The binder covers a patch of its target where a helix lies beside a β-strand, with a few loop residues around the margins. The target is a DUF5615 domain-containing protein from Hymenobacter. All structures and outcomes described here come from computation, and none has been measured in an experiment.

Target sequence: MMKALCDVHLSMRLVKFLAANGVEALHANSLPHKSESTDAELSAYADQHNCVVFTKDEDFRTSYLLRRVPRKLIHIRVTNGLRDNDLVALIGRHLAELKQLDSCESFYLEINAEQLTVIMAS

Starting binder, a 68-residue minibinder: RRARLASRIEVVLAMMRPMREREGEPVRVVLSENPAGDFVRTIGPRPRAPGVEYSEDELRALLAELQQ

Co-folded model of the target and the binder:
Amino acid sequence: MMKALCDVHLSMRLVKFLAANGVEALHANSLPHKSESTDAELSAYADQHNCVVFTKDEDFRTSYLLRRVPRKLIHIRVTNGLRDNDLVALIGRHLAELKQLDSCESFYLEINAEQLTVIMAS
Amino acid sequence: RRARLASRIEVVLAMMRPMREREGEPVRVVLSENPAGDFVRTIGPRPRAPGVEYSEDELRALLAELQQ
């Protein structure tokens, strides 16, 4: 079963949507370090529990490219005008292919309205 | 090495299938490599990325070659 950790900037609506669709989903605010959680702490938790990190934050992309941390990363690259409902719909539209990608032990996925870009570490 | 490449191509094909079925049109992939040597795959009906573009059938043919 796919496990997800949504960073603080993603809504609980996404977390609830994922949970309703067979993903074990957590929001970063539910972790013990909620308001004190750093990107590094979030990534460490995700890698310890085999979670895919969902984020809009480019700092996670940089960390993956340089250090392969977090091991599983979904980077949502959408315009600032995209409503939360539309972001949830975008993720839901691709959920089947995201679950396929989760079979890899390590990956970076960039998702936008037009295409998916995948980097798979060895 | 060939086994790892083949398994990654299998994952990409597995992702392309539900996307094609949902879109109702062919889905393509652009294969490339970043400066660190990682495989980069851009997937969609009209993917925009530098690299070699493959159809699903062409990617299956590549997979078959890798598995020989």

The binder's first helix lies along the target helix that runs through R93 to L101. Its second strand pairs with the target strand from Q115 to M120 through backbone hydrogen bonds. Each mutant is built on, and compared with, the running best, which at first is the starting design.

We begin with A14F, in the binder's helix, where the alanine rests against target Q100. What this substitution does to predicted binding is reduce it sharply. The phenylalanine still touches Q100, but binder R8 loses its packing on target M120, and binder V11 loses target L101 and C104. The large ring probably disturbs how the helix sits, and we keep the alanine.

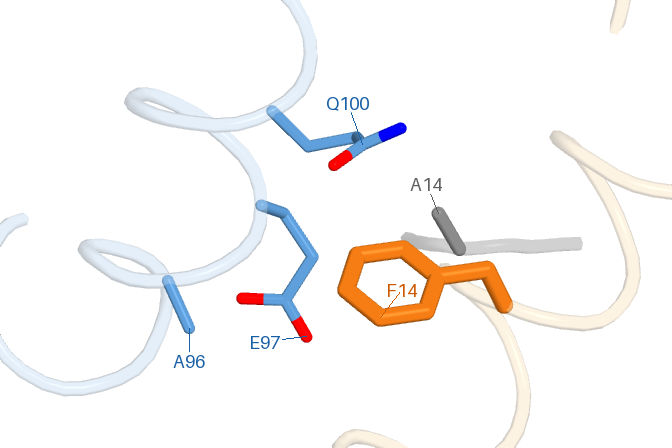
A14F near target A96, E97 and Q100, with the old side chain in gray, the new one in orange and target residues in blue. Dashes in these pictures mark polar contacts in a single prediction; the text goes by what most predictions agree on, which may be fewer bonds.

M15H changes the neighboring methionine, which packs against target E97, L101 and V118. Put simply, the mutant is predicted to stick more tightly. The histidine keeps only E97, and binder R8 and V11 lose contacts, while on the binder's strand D38 gains target A121 and R41 gains target V118. A polar ring may suit the nearby glutamate, but this mixed exchange does not clearly explain the gain. M15H becomes the running best.

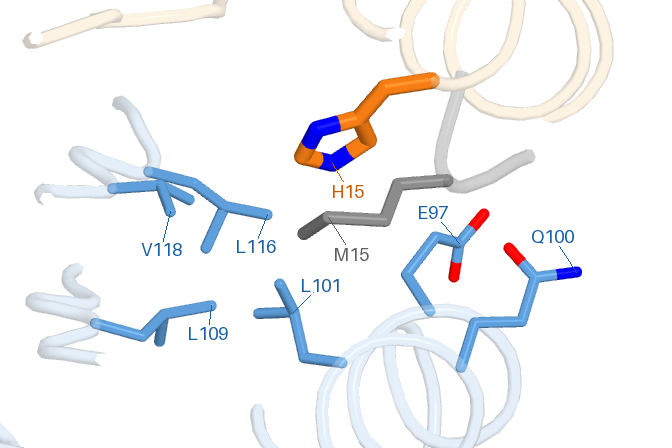
M15H with target E97, Q100, L101, L109, L116 and V118.

T42L takes us to the binder's strand, where the threonine packs on target Q115 and hydrogen-bonds to target T117. Per the model, it probably impairs recognition severely. The complex can no longer be placed with confidence, so there are no new contacts to read. Leucine may be too bulky here, and it is not kept.

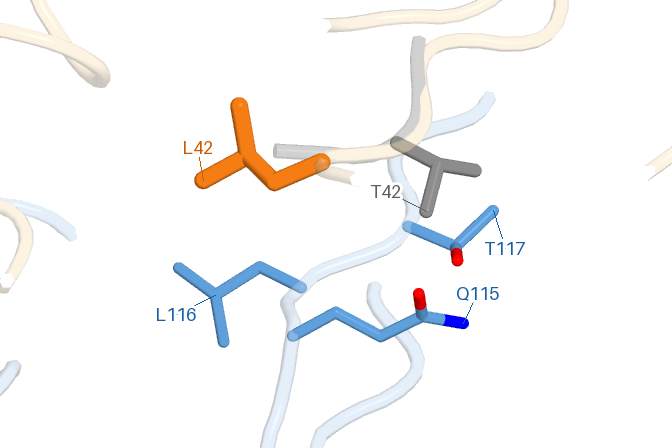
T42L with target Q115, L116 and T117.

Next door is R41F. The arginine packs on target V118 and shares a backbone hydrogen bond with it. With the substitution in place, the modelled binder plausibly binds better. Phenylalanine preserves both interactions, and binder R8 and V11 now engage target M120, although binder F39 loses its backbone bond to M120 and D38 leaves A121. An aromatic ring likely suits this hydrophobic patch better than a charged side chain does. R41F is carried forward.

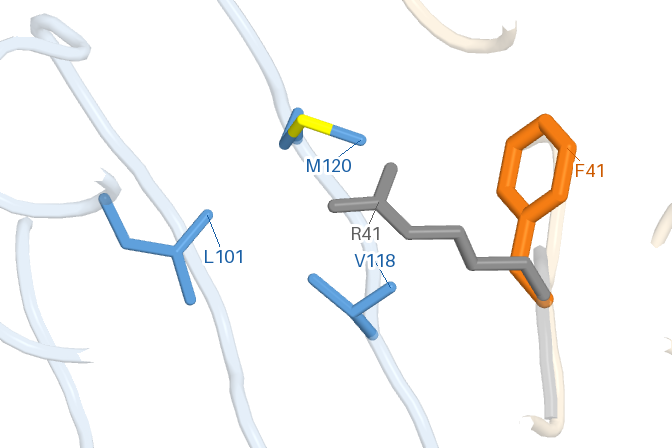
R41F with target L101, V118 and M120.

R8Q alters a helix residue that packs on target M120 and hydrogen-bonds to its backbone. The prediction for this mutant is a gain in affinity. Glutamine makes the same contacts, so they do not explain the difference, though a shorter side chain may give up less freedom in making them. R8Q joins the running best.

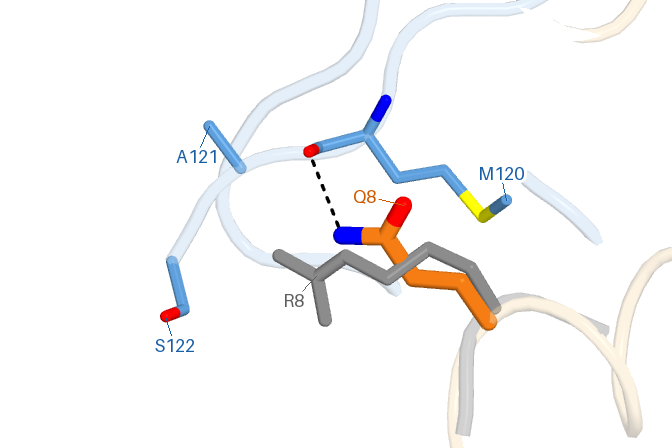
R8Q with target M120, A121 and S122.

One turn along the helix, V11K replaces a valine that also leans on target M120. Once it is made, the binder is expected to bind about as before. Lysine packs on M120 too, presumably using its hydrocarbon stem in place of the valine. The running best keeps V11.

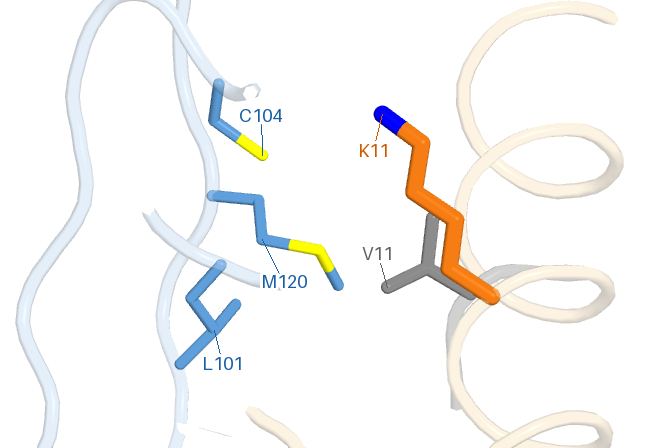
V11K with target L101, C104 and M120.

G44E adds a side chain to the binder's strand, where the glycine only grazes target E114. Its effect on computed binding is a large reduction. The glutamate brushes target E114 and Q115, and binder V11 gains target C104, but binder R48 loses its backbone hydrogen bond to Q115. Repulsion from E114 could be responsible, as could a backbone shape that needs glycine. G44 stays.

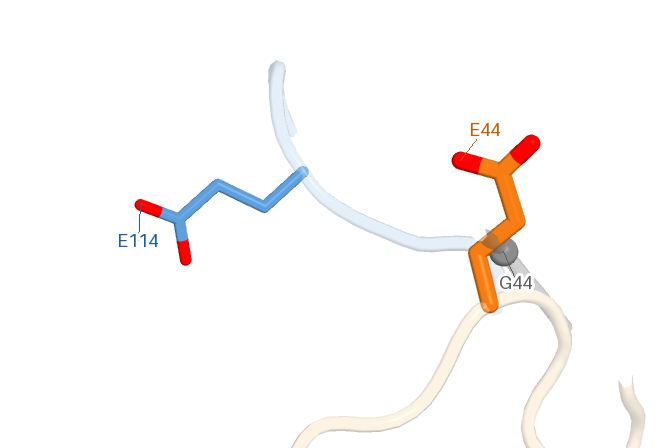
G44E with target E114.

Q8F replaces the glutamine that packs on target M120 and bonds to its backbone. In short, the model has this mutant sticking far less tightly. The ring packs on M120 but cannot form the hydrogen bond, and a new contact between binder R4 and target S122 does not compensate. A rigid, wholly nonpolar group seems a poor fit beside this stretch of backbone, so Q8 remains.

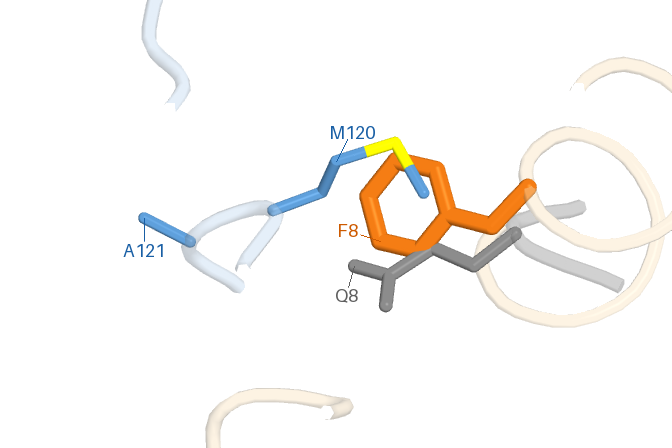
Q8F with target M120 and A121.

T42L now returns on a running best that carries F41 and Q8, with the threonine still packing on target Q115 and bonding to T117. According to the model, recognition is again likely to be badly impaired. This time there is a structure to read, in which leucine packs on both residues without a hydrogen bond. A larger, greasy side chain appears ill suited to these polar neighbors, and it is dropped.

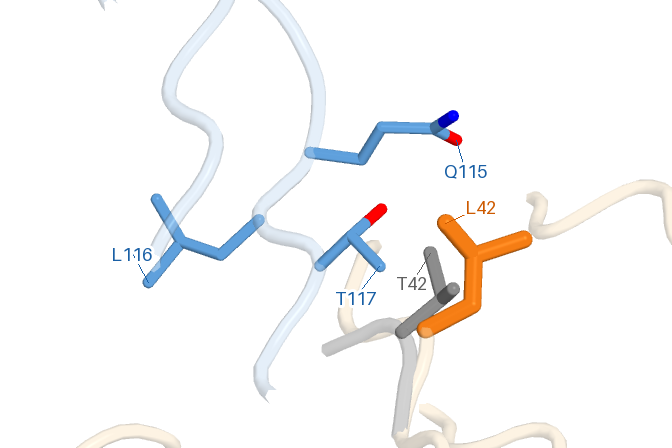
T42L with target Q115, L116 and T117.

T42M puts methionine in place of the same threonine, between target Q115 and T117. With it, the predicted binding is plausibly worse, though the loss is smaller than with leucine. Methionine likewise packs on both residues with no hydrogen bond, and its flexible, unbranched chain may be easier to accommodate. We keep T42.

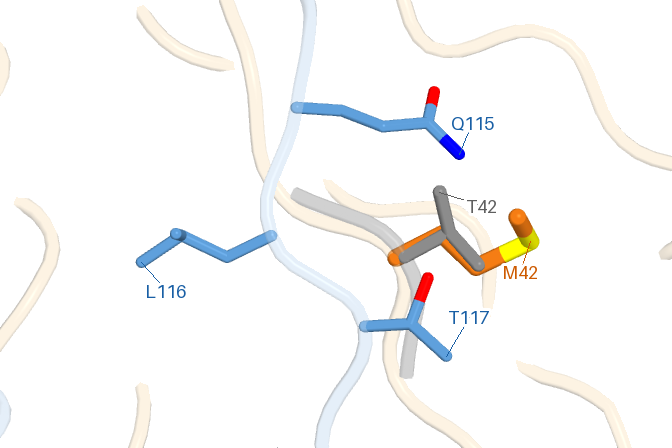
T42M with target Q115, L116 and T117.

H15M+P18L changes two helix positions together. In the running best, the histidine packs on target E97 and Q100 and bonds to the E97 backbone, while the proline hardly reaches E97. The computed result is a gain in affinity. The restored methionine packs on target E97, Q100, L101 and V118, and the leucine on A96 and E97. Binder V11 gains target C104, A14 gains Q100, and M19 gains a backbone hydrogen bond to E97, while T42 loses its bond to T117.

Replacing proline may regularize the helix and let methionine lie well against the hydrophobic patch, but neither substitution can be credited alone. Both are carried forward. Notice that leaving methionine helped earlier, so the preference at position 15 may depend on its surroundings.

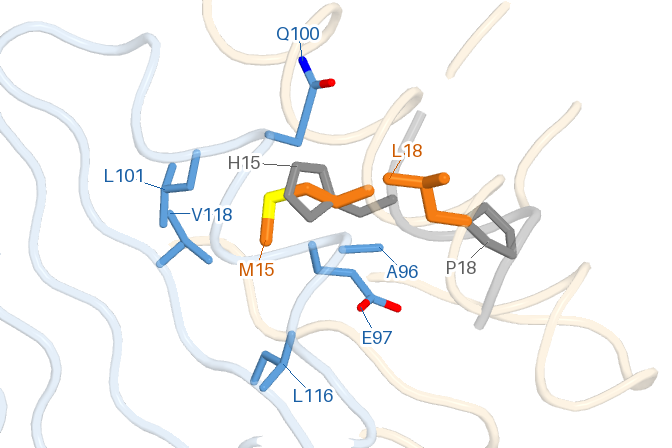
H15M+P18L with target A96, E97, Q100, L101, L116 and V118.

T42S trims the threonine, which at this stage only packs on target Q115. After the change, the binder is predicted to bind much as it did. Serine gives up that packing and hydrogen-bonds to target T117, while binder M19 loses its bond to target E97. Since the running best manages without the T117 bond, small size and polarity probably matter more here than that particular bond. T42 is retained.

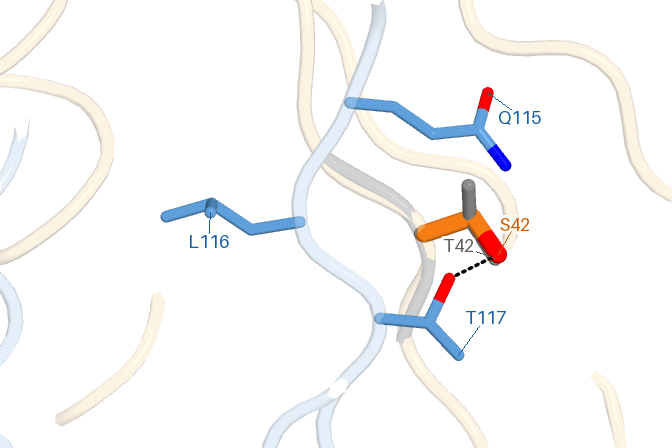
T42S with target Q115, L116 and T117.

Q8K again replaces the glutamine that packs on and bonds to target M120. What it does to modelled binding is essentially nothing. Lysine keeps the packing without the hydrogen bond, and binder R4 picks up target S122. Phenylalanine made the same exchange, so its penalty more likely comes from the bulky nonpolar ring than from the missing bond. Q8 stays.

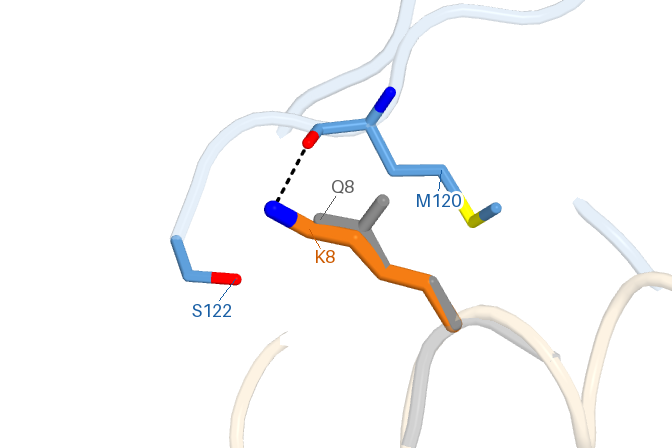
Q8K with target M120 and S122.

R46N lies in a binder loop, where the arginine makes only glancing contact with target Q115. Put simply, the mutant is expected to stick just as before. Asparagine is equally marginal, and binder M19 adds packing on target E97. The position seems too peripheral to matter much, and R46 is kept.

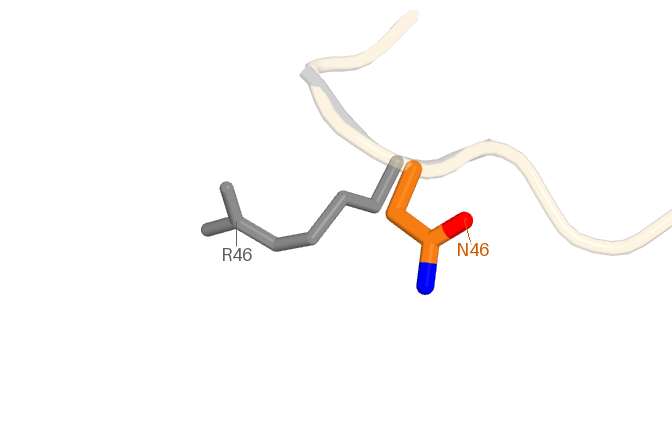
R46N, with no target residue close enough to be drawn.

A14E+E25R changes the alanine resting on target Q100 and a loop glutamate with no lasting contact to the target. Per the model, the pair probably leaves recognition intact. E14 packs on Q100, and R25 stays clear of the target. Either both are neutral or their effects cancel, and neither is adopted.

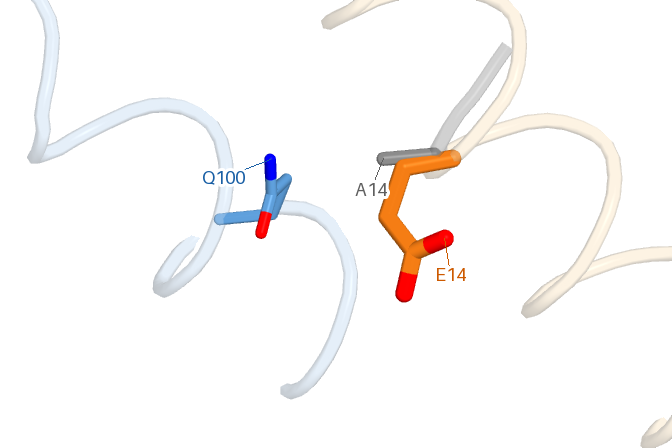
A14E, from the A14E+E25R mutant, with target Q100.

A14E alone separates the two, replacing only the alanine against target Q100. With it in place, the modelled binder plausibly binds the same. The glutamate again packs on Q100, and the result suggests that E25R was neutral too. A flexible polar side chain can perhaps turn toward solvent where phenylalanine could not. A14 stays.

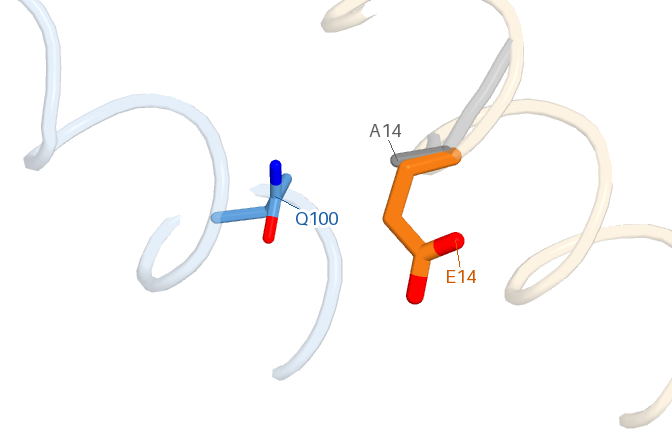
A14E with target Q100.

The best design overall is therefore the one reached with H15M+P18L. It differs from the start by R8Q+P18L+R41F, has a confidently modelled interface, and is predicted to bind far better than the starting design.

Final binder: RRARLASQIEVVLAMMRLMREREGEPVRVVLSENPAGDFVFTIGPRPRAPGVEYSEDELRALLAELQQ

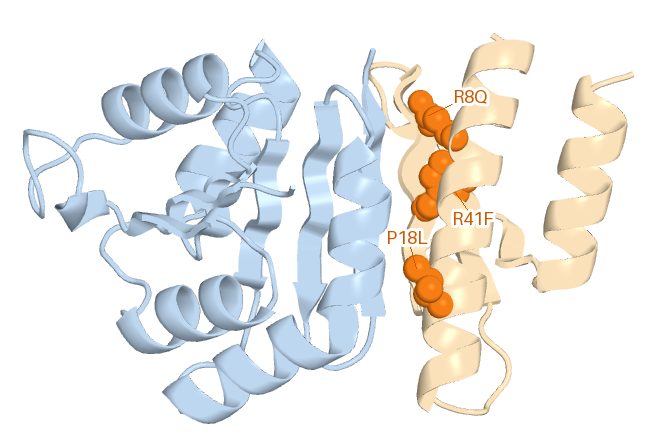
The whole final complex, with the target in pale blue, the binder in pale orange and the side chains that differ from the start as orange spheres.

For this target, the predictions favor a binder strand that pairs with the target backbone, F41 to V118 and I43 to L116, beside a helix that covers the adjoining surface. They favor hydrophobic side chains in the middle: phenylalanine at binder position 41 against target M120, and methionine at 15 together with leucine at 18, spanning target A96, E97, L101 and V118. Binder R22 and D38 form salt bridges with target E97 and R68, and V40 packs on target I119, though no mutant tests these positions.

Around that center, the predictions favor glutamine or lysine at binder position 8, threonine or serine at 42, and glycine at 44. They tolerate lysine at 11, glutamate at 14 and the loop substitutions tried at 25 and 46. What they advise against is an aromatic ring at 8 or 14, a larger hydrophobic side chain at 42, and glutamate at 44 beside target E114.